The target is protein-L-isoaspartate O-methyltransferase from Hyphomicrobiales.

Target sequence: MSASEAEERAQFTLAMRAKGIESIDLLRALERVPRALFMPQRFADLSGRDIALPIGCGQTSPPPSAVAAMIAALDIQPTDTVCEIGTGTGYCTALLAQFAKEVVSLERFQTLAVEAAARVRAFGLGHVEILWADGFEQRSVRRRFDKVIAHGIVVPPAREFLDLLAPGGAMVASLAKAGAAHRIVRLTLADDGPVRIADYGRARGLRPLERGLSRAL

Starting minibinder: MEVYLFIYFPKSDKLLFFEEIDADGKSLEEALKEALKIVEKFEKENDESMVAEIIIIKDDEQLFIKIDVLK

Folding the sequences together gives this model.
């Protein structure tokens, strides 16, 4: 890594801290996983900016600070299995893989899934599986996970995603609230109690999750 | 409100233009008209097909618009 590249990654890390990302391990993961490797090549020079970028199939990659905030809220442990709903480019997937024992990531658009799988493989992440699958369809994965992250605005109670959680597990997503800003929330599934919801701040620039499978257009 | 405009040549996959459009105090319609004027300028200055992509973030929600300018 050249001195110029090291300076750029340090500046990116400082920008993430300024946005409220304080976990040292998360900042290291952000430094180890360059966003540019996961974006369309035409946007390489913009990938270090904290903005959403278009990625194909009418989809976008969220700003890195928004991704980081959701990962921080999930509080991944080294023994956790993680399910990601909405692989996109695989950027968040690669970040999750820095923390989790195993990552299973679901993408409804075939082109995005194939491209993300290639990037994850090129980055050497053997404990990641990317599936072209509908995240709303429980039969897409017949297992439960310690943690679930969904990249989009969900409508409470988000039951179809909570059913992916193992006992004691947690989910992070953005929830729509009537008459209020959307929030990053962590939902915790207690053994015999109600779902607990903790607020982790303002959601930023996400789209509603969509059902169904789509071949590339 | 945040508004981002990207213009690229799809054949070469080369970014031609990027701007964060000043949307302070503007309606969605006003910001879109500004973005479209910029697209029209680049369309007139270039003979190659282009793609313009606009991302709008308002009230924590995102709108995405893709325009194929065919030559």
């Amino acid at each position: 890594m050249s001195a110029s590249e090291a300076e750029e990654r340090a500046q990116f890390t400082l920008a993430m801290r300024a946005k409220g990302i304080e976990s040292i391990d998360l900042l290291r993961a952000l430094e180890r996983v360059p966003r540019a490797l996961f974006m369309p090549q035409r946007f390489a020079d913009l990938s270090g900016r904290d903005i959403a970028l278009p990625i194909g199939c009418g989809q976008t990659s969220p700003p890195p600070s928004a991704v980081a905030a959701m990962i921080a809220a999930l509080d991944i442990q080294p023994t956790d299995t993680v399910c990601e709903i909405g692989t996109g480019t695989g950027y968040c997937t690669a970040l999750l893989a820095q923390f989790a024992k195993e990552v299973v990531s679901l993408e409804r658009f075939q082109t995005l899934a194939v491209e993300a799988a290639a990037r994850v493989r090129a980055f050497g992440l053997g404990h990641v599986e990317i599936l072209w699958a509908d995240g709303f369809e429980q039969r897409s994965v017949r297992r439960r996970f310690d943690k679930v992250i969904a990249h989009g605005i969900v409508v409470p109670p988000a039951r179809e995603f909570l059913d992916l959680l193992a006992p004691g597990g947690a989910m992070v997503a953005s929830l729509a609230k009537a008459g209020a800003a959307h929030r990053i929330v962590r939902l915790t599934l207690a053994d015999d109690g109600p779902v607990r919801i903790a607020d982790y701040g303002r959601a930023r620039g996400l789209r509603p999750l969509e059902r169904g499978l789509s071949r590339a257009l | 409100m945040e508004v981002y405009l990207f213009i690229y040549f799809p054949k070469s996959d080369k970014l031609l233009f990027f701007e964060e459009i000043d949307a302070d105090g503007k309606s969605l319609e006003e910001a879109l008209k500004e973005a479209l004027k910029i697209v029209e300028k680049f369309e007139k200055e270039n003979d190659e097909s282009m793609v313009a992509e606009i991302i709008i973030i308002k009230d924590d929600e995102q709108l995405f618009i893709k325009i194929d300018v065919l030559k």

All structures and effects described here come from computational prediction and may not match real binding.

## Mutant 1

With D13E, E53P, D60M and Q62L, predicted affinity falls sharply relative to the starting design, our template. No reliable binding pose emerges. In the template, loop residue D60 forms a salt bridge with target R202, and Q62 hydrogen-bonds to target T60 and G205; hydrophobic side chains can do neither. Proline may also distort strand 3.

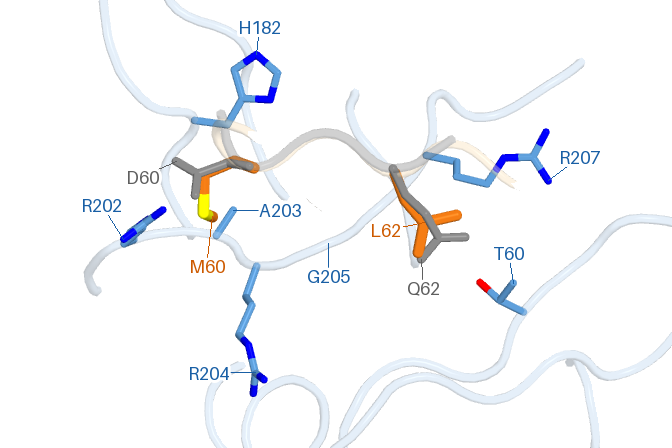
D60M and Q62L overlaid on the template pose near target T60, R202 and G205, with old side chains gray, new ones orange and target residues blue. Only one of the repeated predictions is pictured each time, with dashes for its possible hydrogen bonds; only those that persist from model to model count as bonds in the text.

## Mutant 2

The combination Y8F, E61N and Q62L is predicted to be deleterious. F8 still touches target R42, and N61 gains a hydrogen bond to target H182. L62, on strand 4, stays against target T60, G205 and R207 but lacks glutamine's hydrogen bonds, a plausible source of the decline.

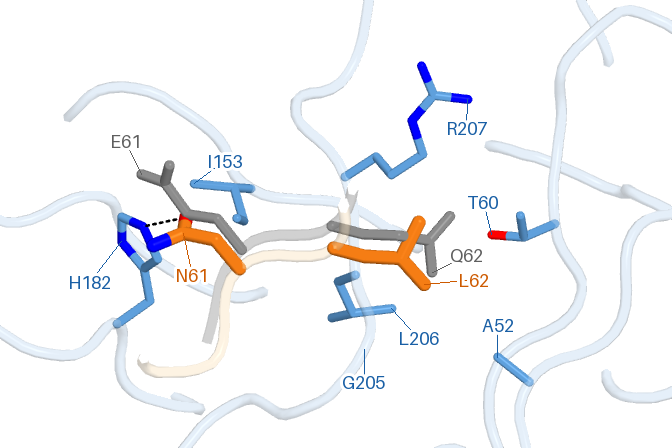
Q62L and E61N beside target T60, H182, G205 and R207.

## Mutant 3

I55S, D60N and Q62T together lower predicted affinity steeply. On strand 3, I55 rests against target A52, L53, P54 and T60, whereas the small, polar serine makes no lasting contact. N60 loses the salt bridge to target R202, and T62 touches only target R207. Both hydrophobic and polar losses probably contribute.

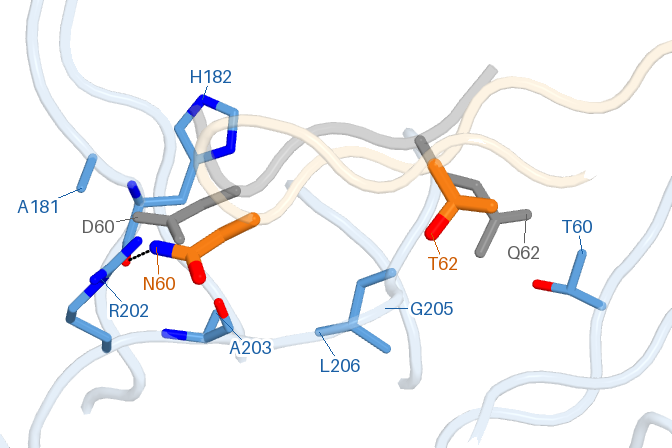
D60N and Q62T near target T60, H182, R202 and G205.

## Mutant 4

F6Y, L15F and D60E are predicted to be strongly deleterious, and the binder cannot be placed with confidence. In the template, F6 on strand 1 and L15 on strand 2 both contact target F43 and L46. Enlarging both may crowd this hydrophobic patch, although the longer acid at position 60 could also matter.

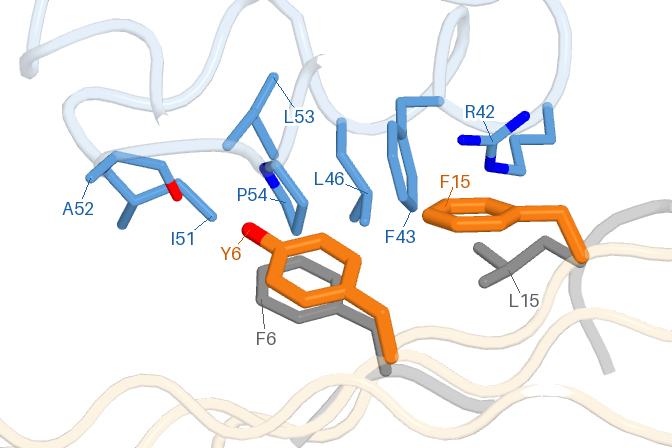
F6Y and L15F overlaid on the template pose at target F43 and L46.

## Mutant 5

Predicted affinity drops far below the template's with F6Y, D13E, F18G and E20Q. Y6 keeps its contacts and adds a hydrogen bond to the backbone of target A52, E13 retains the salt bridge to target R42, and position 20 remains unengaged.

The clearest loss is on strand 2, where F18 covers target L46 and I51 but glycine only grazes L46 and R49. Glycine also tends to destabilize sheets. Farther away, binder Q62 loses its bond to target G205, and F64 leaves target T60.

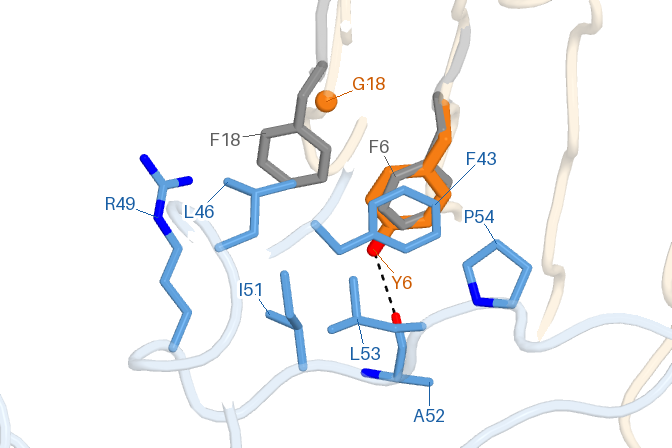
F6Y and F18G near target L46, R49, I51 and A52.

## Mutant 6

Introducing F6M, E20Y, Q62E and F64A causes a large fall in predicted affinity, with no dependable pose. The template's F6 ring meets target F43, L46, L53 and P54, while F64 meets target P54, G58 and T60. Removing both rings may leave too little hydrophobic contact, but no mutation is tested alone.

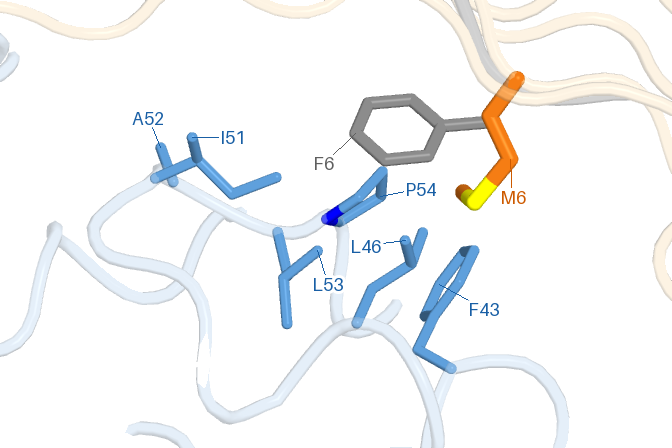
F6M overlaid on the template pose among target F43, L46, L53 and P54.

## Mutant 7

Y8L, L15N and E53S prove highly deleterious in the prediction. The binding mode is uncertain, so only the old contacts guide us: Y8 with target R42, E53 with target P54, and L15 with target R42, F43 and L46. Asparagine resembles leucine in size, but its polar amide probably suits this largely hydrophobic site poorly.

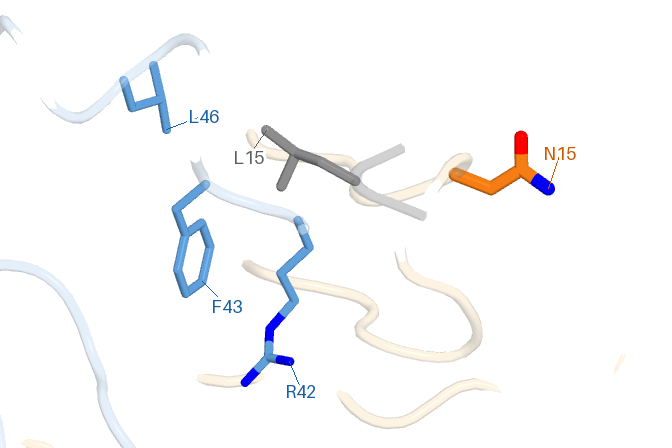
L15N overlaid on the template pose beside target R42, F43 and L46.

## Mutant 8

For E53W, I55M and D60L, predicted affinity falls heavily and no convincing complex forms. Binder residues 53 and 55 both adjoin target P54 in the template, where a bulky indole and a flexible methionine may fit badly. Leucine also cannot reproduce the salt bridge from D60 to target R202.

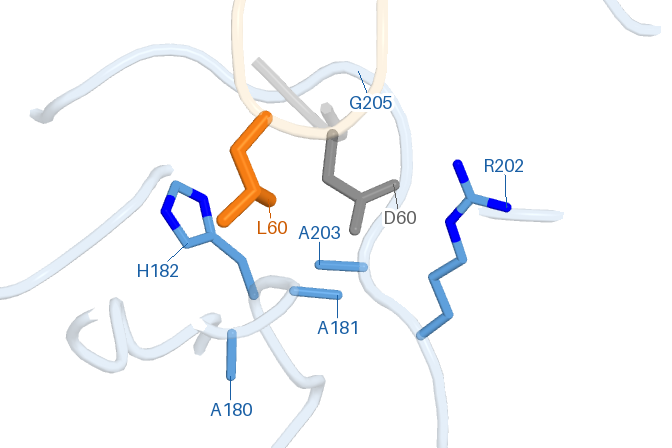
D60L overlaid on the template pose near target H182, R202 and A203.

## Mutant 9

The set E2R, L15Y, I55V and E61K is predicted to be severely deleterious. The pose is unresolved, but the charge reversals suggest a reason: template E2 pairs with target R204, which would repel arginine, and K61 would lie near target H182 in a basic region. Hydrophobic contacts at positions 15 and 55 also change shape.

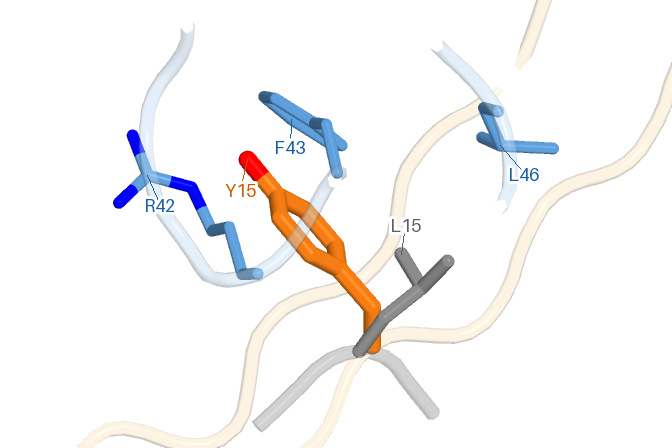
L15Y overlaid on the template pose next to target R42, F43 and L46.

## Mutant 10

L15P, F18N, Q62R and F64L bring a steep decline in predicted affinity and no trustworthy pose. Proline and asparagine replace the strand 2 residues that cover target L46, and proline may disrupt the strand itself. R62 would put a positive charge beside target R207.

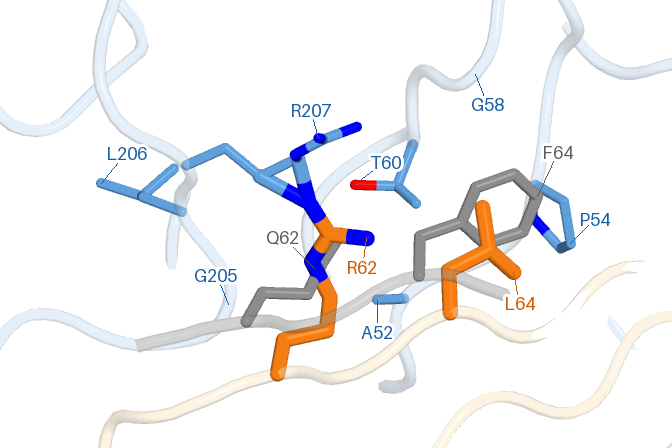
Q62R and F64L near target P54, G58, T60 and R207.

## Mutant 11

With D13E, D60N and Q62Y, predicted affinity is greatly reduced. E13 preserves the salt bridge to target R42. N60 gives up its bridge to target R202, which binder D59 takes over. Y62 still hydrogen-bonds to target T60 but leaves G205, and binder E61 loses target H182. Weaker anchoring of the loop and strand 4 is a likely explanation.

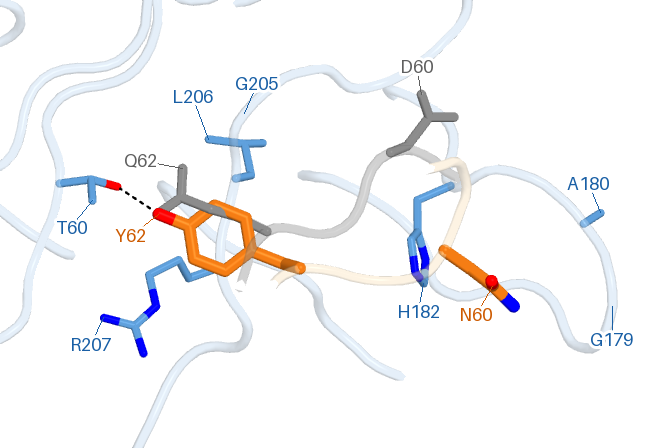
D60N and Q62Y near target T60, H182 and R207, with the template overlaid on the new pose.

## Mutant 12

D13L, I55N and E61W are expected to be very deleterious, and the binder finds no well-defined position. Leucine removes the charge that pairs with target R42, and tryptophan adds bulk by target H182. Asparagine, like serine earlier, makes position 55 polar, probably a poor match for target A52, L53 and P54.

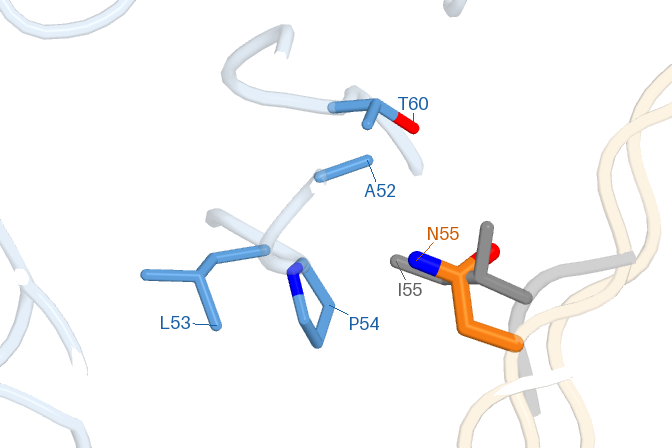
I55N beside target A52, L53, P54 and T60.

## Mutant 13

The combination D60G, E61D, Q62E and F64Y is predicted to be beneficial, and this mutant becomes the template. G60 gives up aspartate's contacts, including the salt bridge to target R202, but G60 and E62 now make backbone hydrogen bonds with target L206. Binder D59 bonds similarly to target H182 and touches A181. Glycine's flexibility may let the loop settle into this arrangement.

E62 keeps the hydrogen bond to target T60 and adds a salt bridge to R207, though its bond to G205 is gone. D61 hydrogen-bonds to target H182, and Y64 retains target G58 and T60 but loses P54. No single mutation can take the credit. Q62E also occurs in mutant 6, which shows how much the accompanying mutations matter.

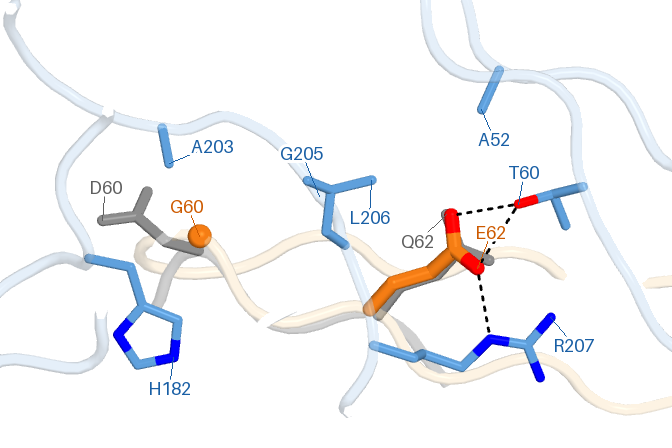
Q62E and D60G near target T60, H182, L206 and R207.

## Mutant 14

Against the new template, E2K, Y8V, L15I and E53R cut predicted affinity sharply. The binder adopts a different pose. K2 loses the salt bridge to target R204, while V8 and I15 leave target R42 and only brush the region around A52. R53 pairs with target D45 but sits close to the like charge of R49. Losing the original anchors probably permits the shift.

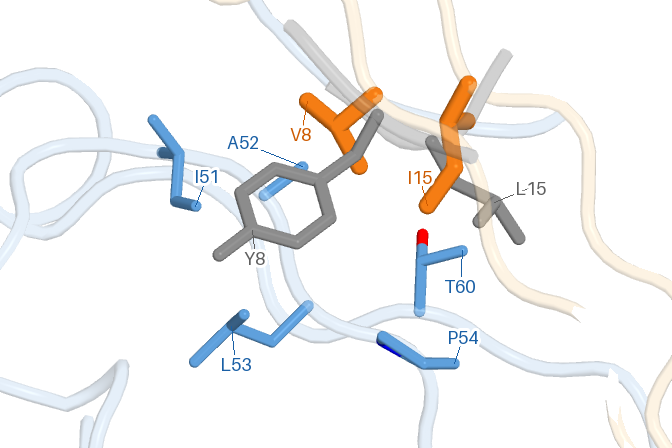
L15I and Y8V near target I51, A52, L53 and P54, with the template overlaid on the new pose.

## Mutant 15

With Y4N, D22E and I57D, predicted affinity rises, and all are carried into the template. On strand 3, I57 only touches target G205; aspartate adds a hydrogen bond to its backbone and a salt bridge to target R204. An acid suits this basic loop and plausibly drives the gain, though it is not tested alone.

N4 largely withdraws from target I51, which binder F6 now contacts, and E22 makes no lasting target contact. Elsewhere, binder E20 gains a salt bridge to target R49, and Y64 loses target T60.

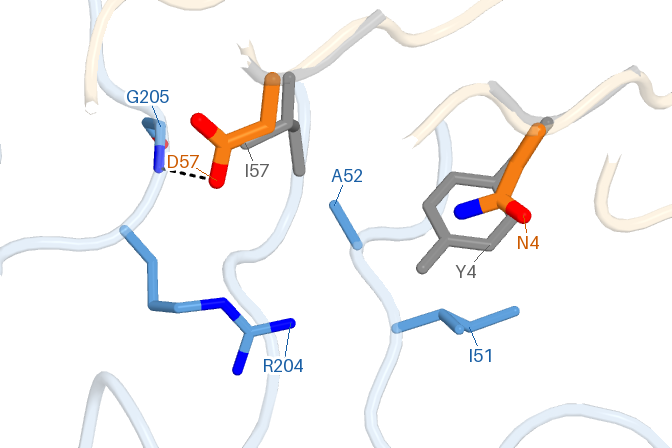
I57D and Y4N with target I51, R204 and G205.

## Mutant 16

N4P, D13E, D57E and E62R are predicted to be strongly deleterious, leaving the pose undetermined. Arginine reverses the charge that pairs with target R207, the longer E57 may miss aspartate's bonds to target R204 and G205, and proline may disturb strand 1.

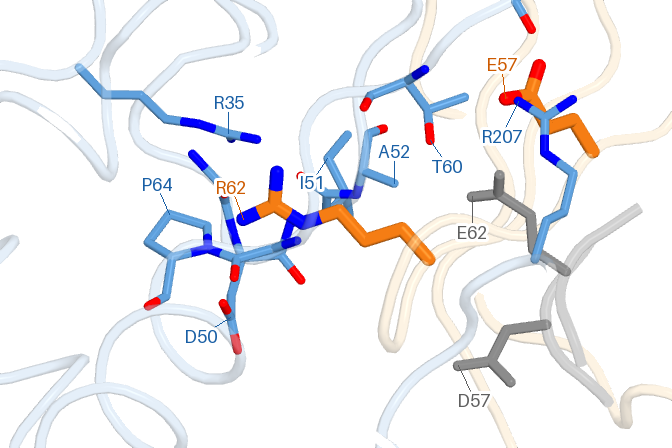
E62R and D57E overlaid on the template pose near target A52, T60 and R207.

## What the target favors

The best design is mutant 15, which also carries the mutations of mutant 13. Its interface is modelled with confidence, and its predicted affinity is far above that of the start.

Final sequence: MEVNLFIYFPKSDKLLFFEEIEADGKSLEEALKEALKIVEKFEKENDESMVAEIIIDKDGDELYIKIDVLK

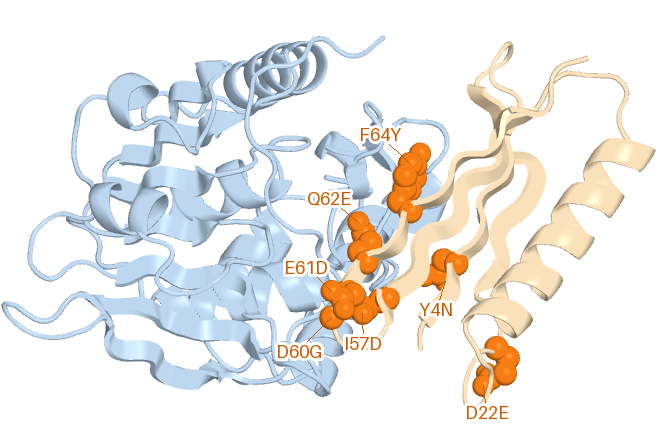
The final complex, with the target pale blue, the binder pale orange and the mutated side chains as orange spheres.

The predictions favor a hydrophobic center bordered by acids, although every mutant combines several changes, so individual preferences are inferred. Binder F6, L15, F18 and I55 cover the target surface formed by F43, L46 and I51 through P54, and are best kept nonpolar and close to their present shapes. Aromatic Y8 and Y64 flank them, at target R42 and G58.

Around this center, binder E2 and D57 pair with target R204, D13 with R42, E20 with R49, D59 with R202, and E62 with R207. Glycine at binder position 60 accompanies backbone bonding to target L206 and H182, with D61 also hydrogen-bonding to H182. The predictions disfavor positive charges facing these arginines, prolines in the strands, small or polar replacements in the hydrophobic center, and hydrophobic side chains at binder positions 60 and 62.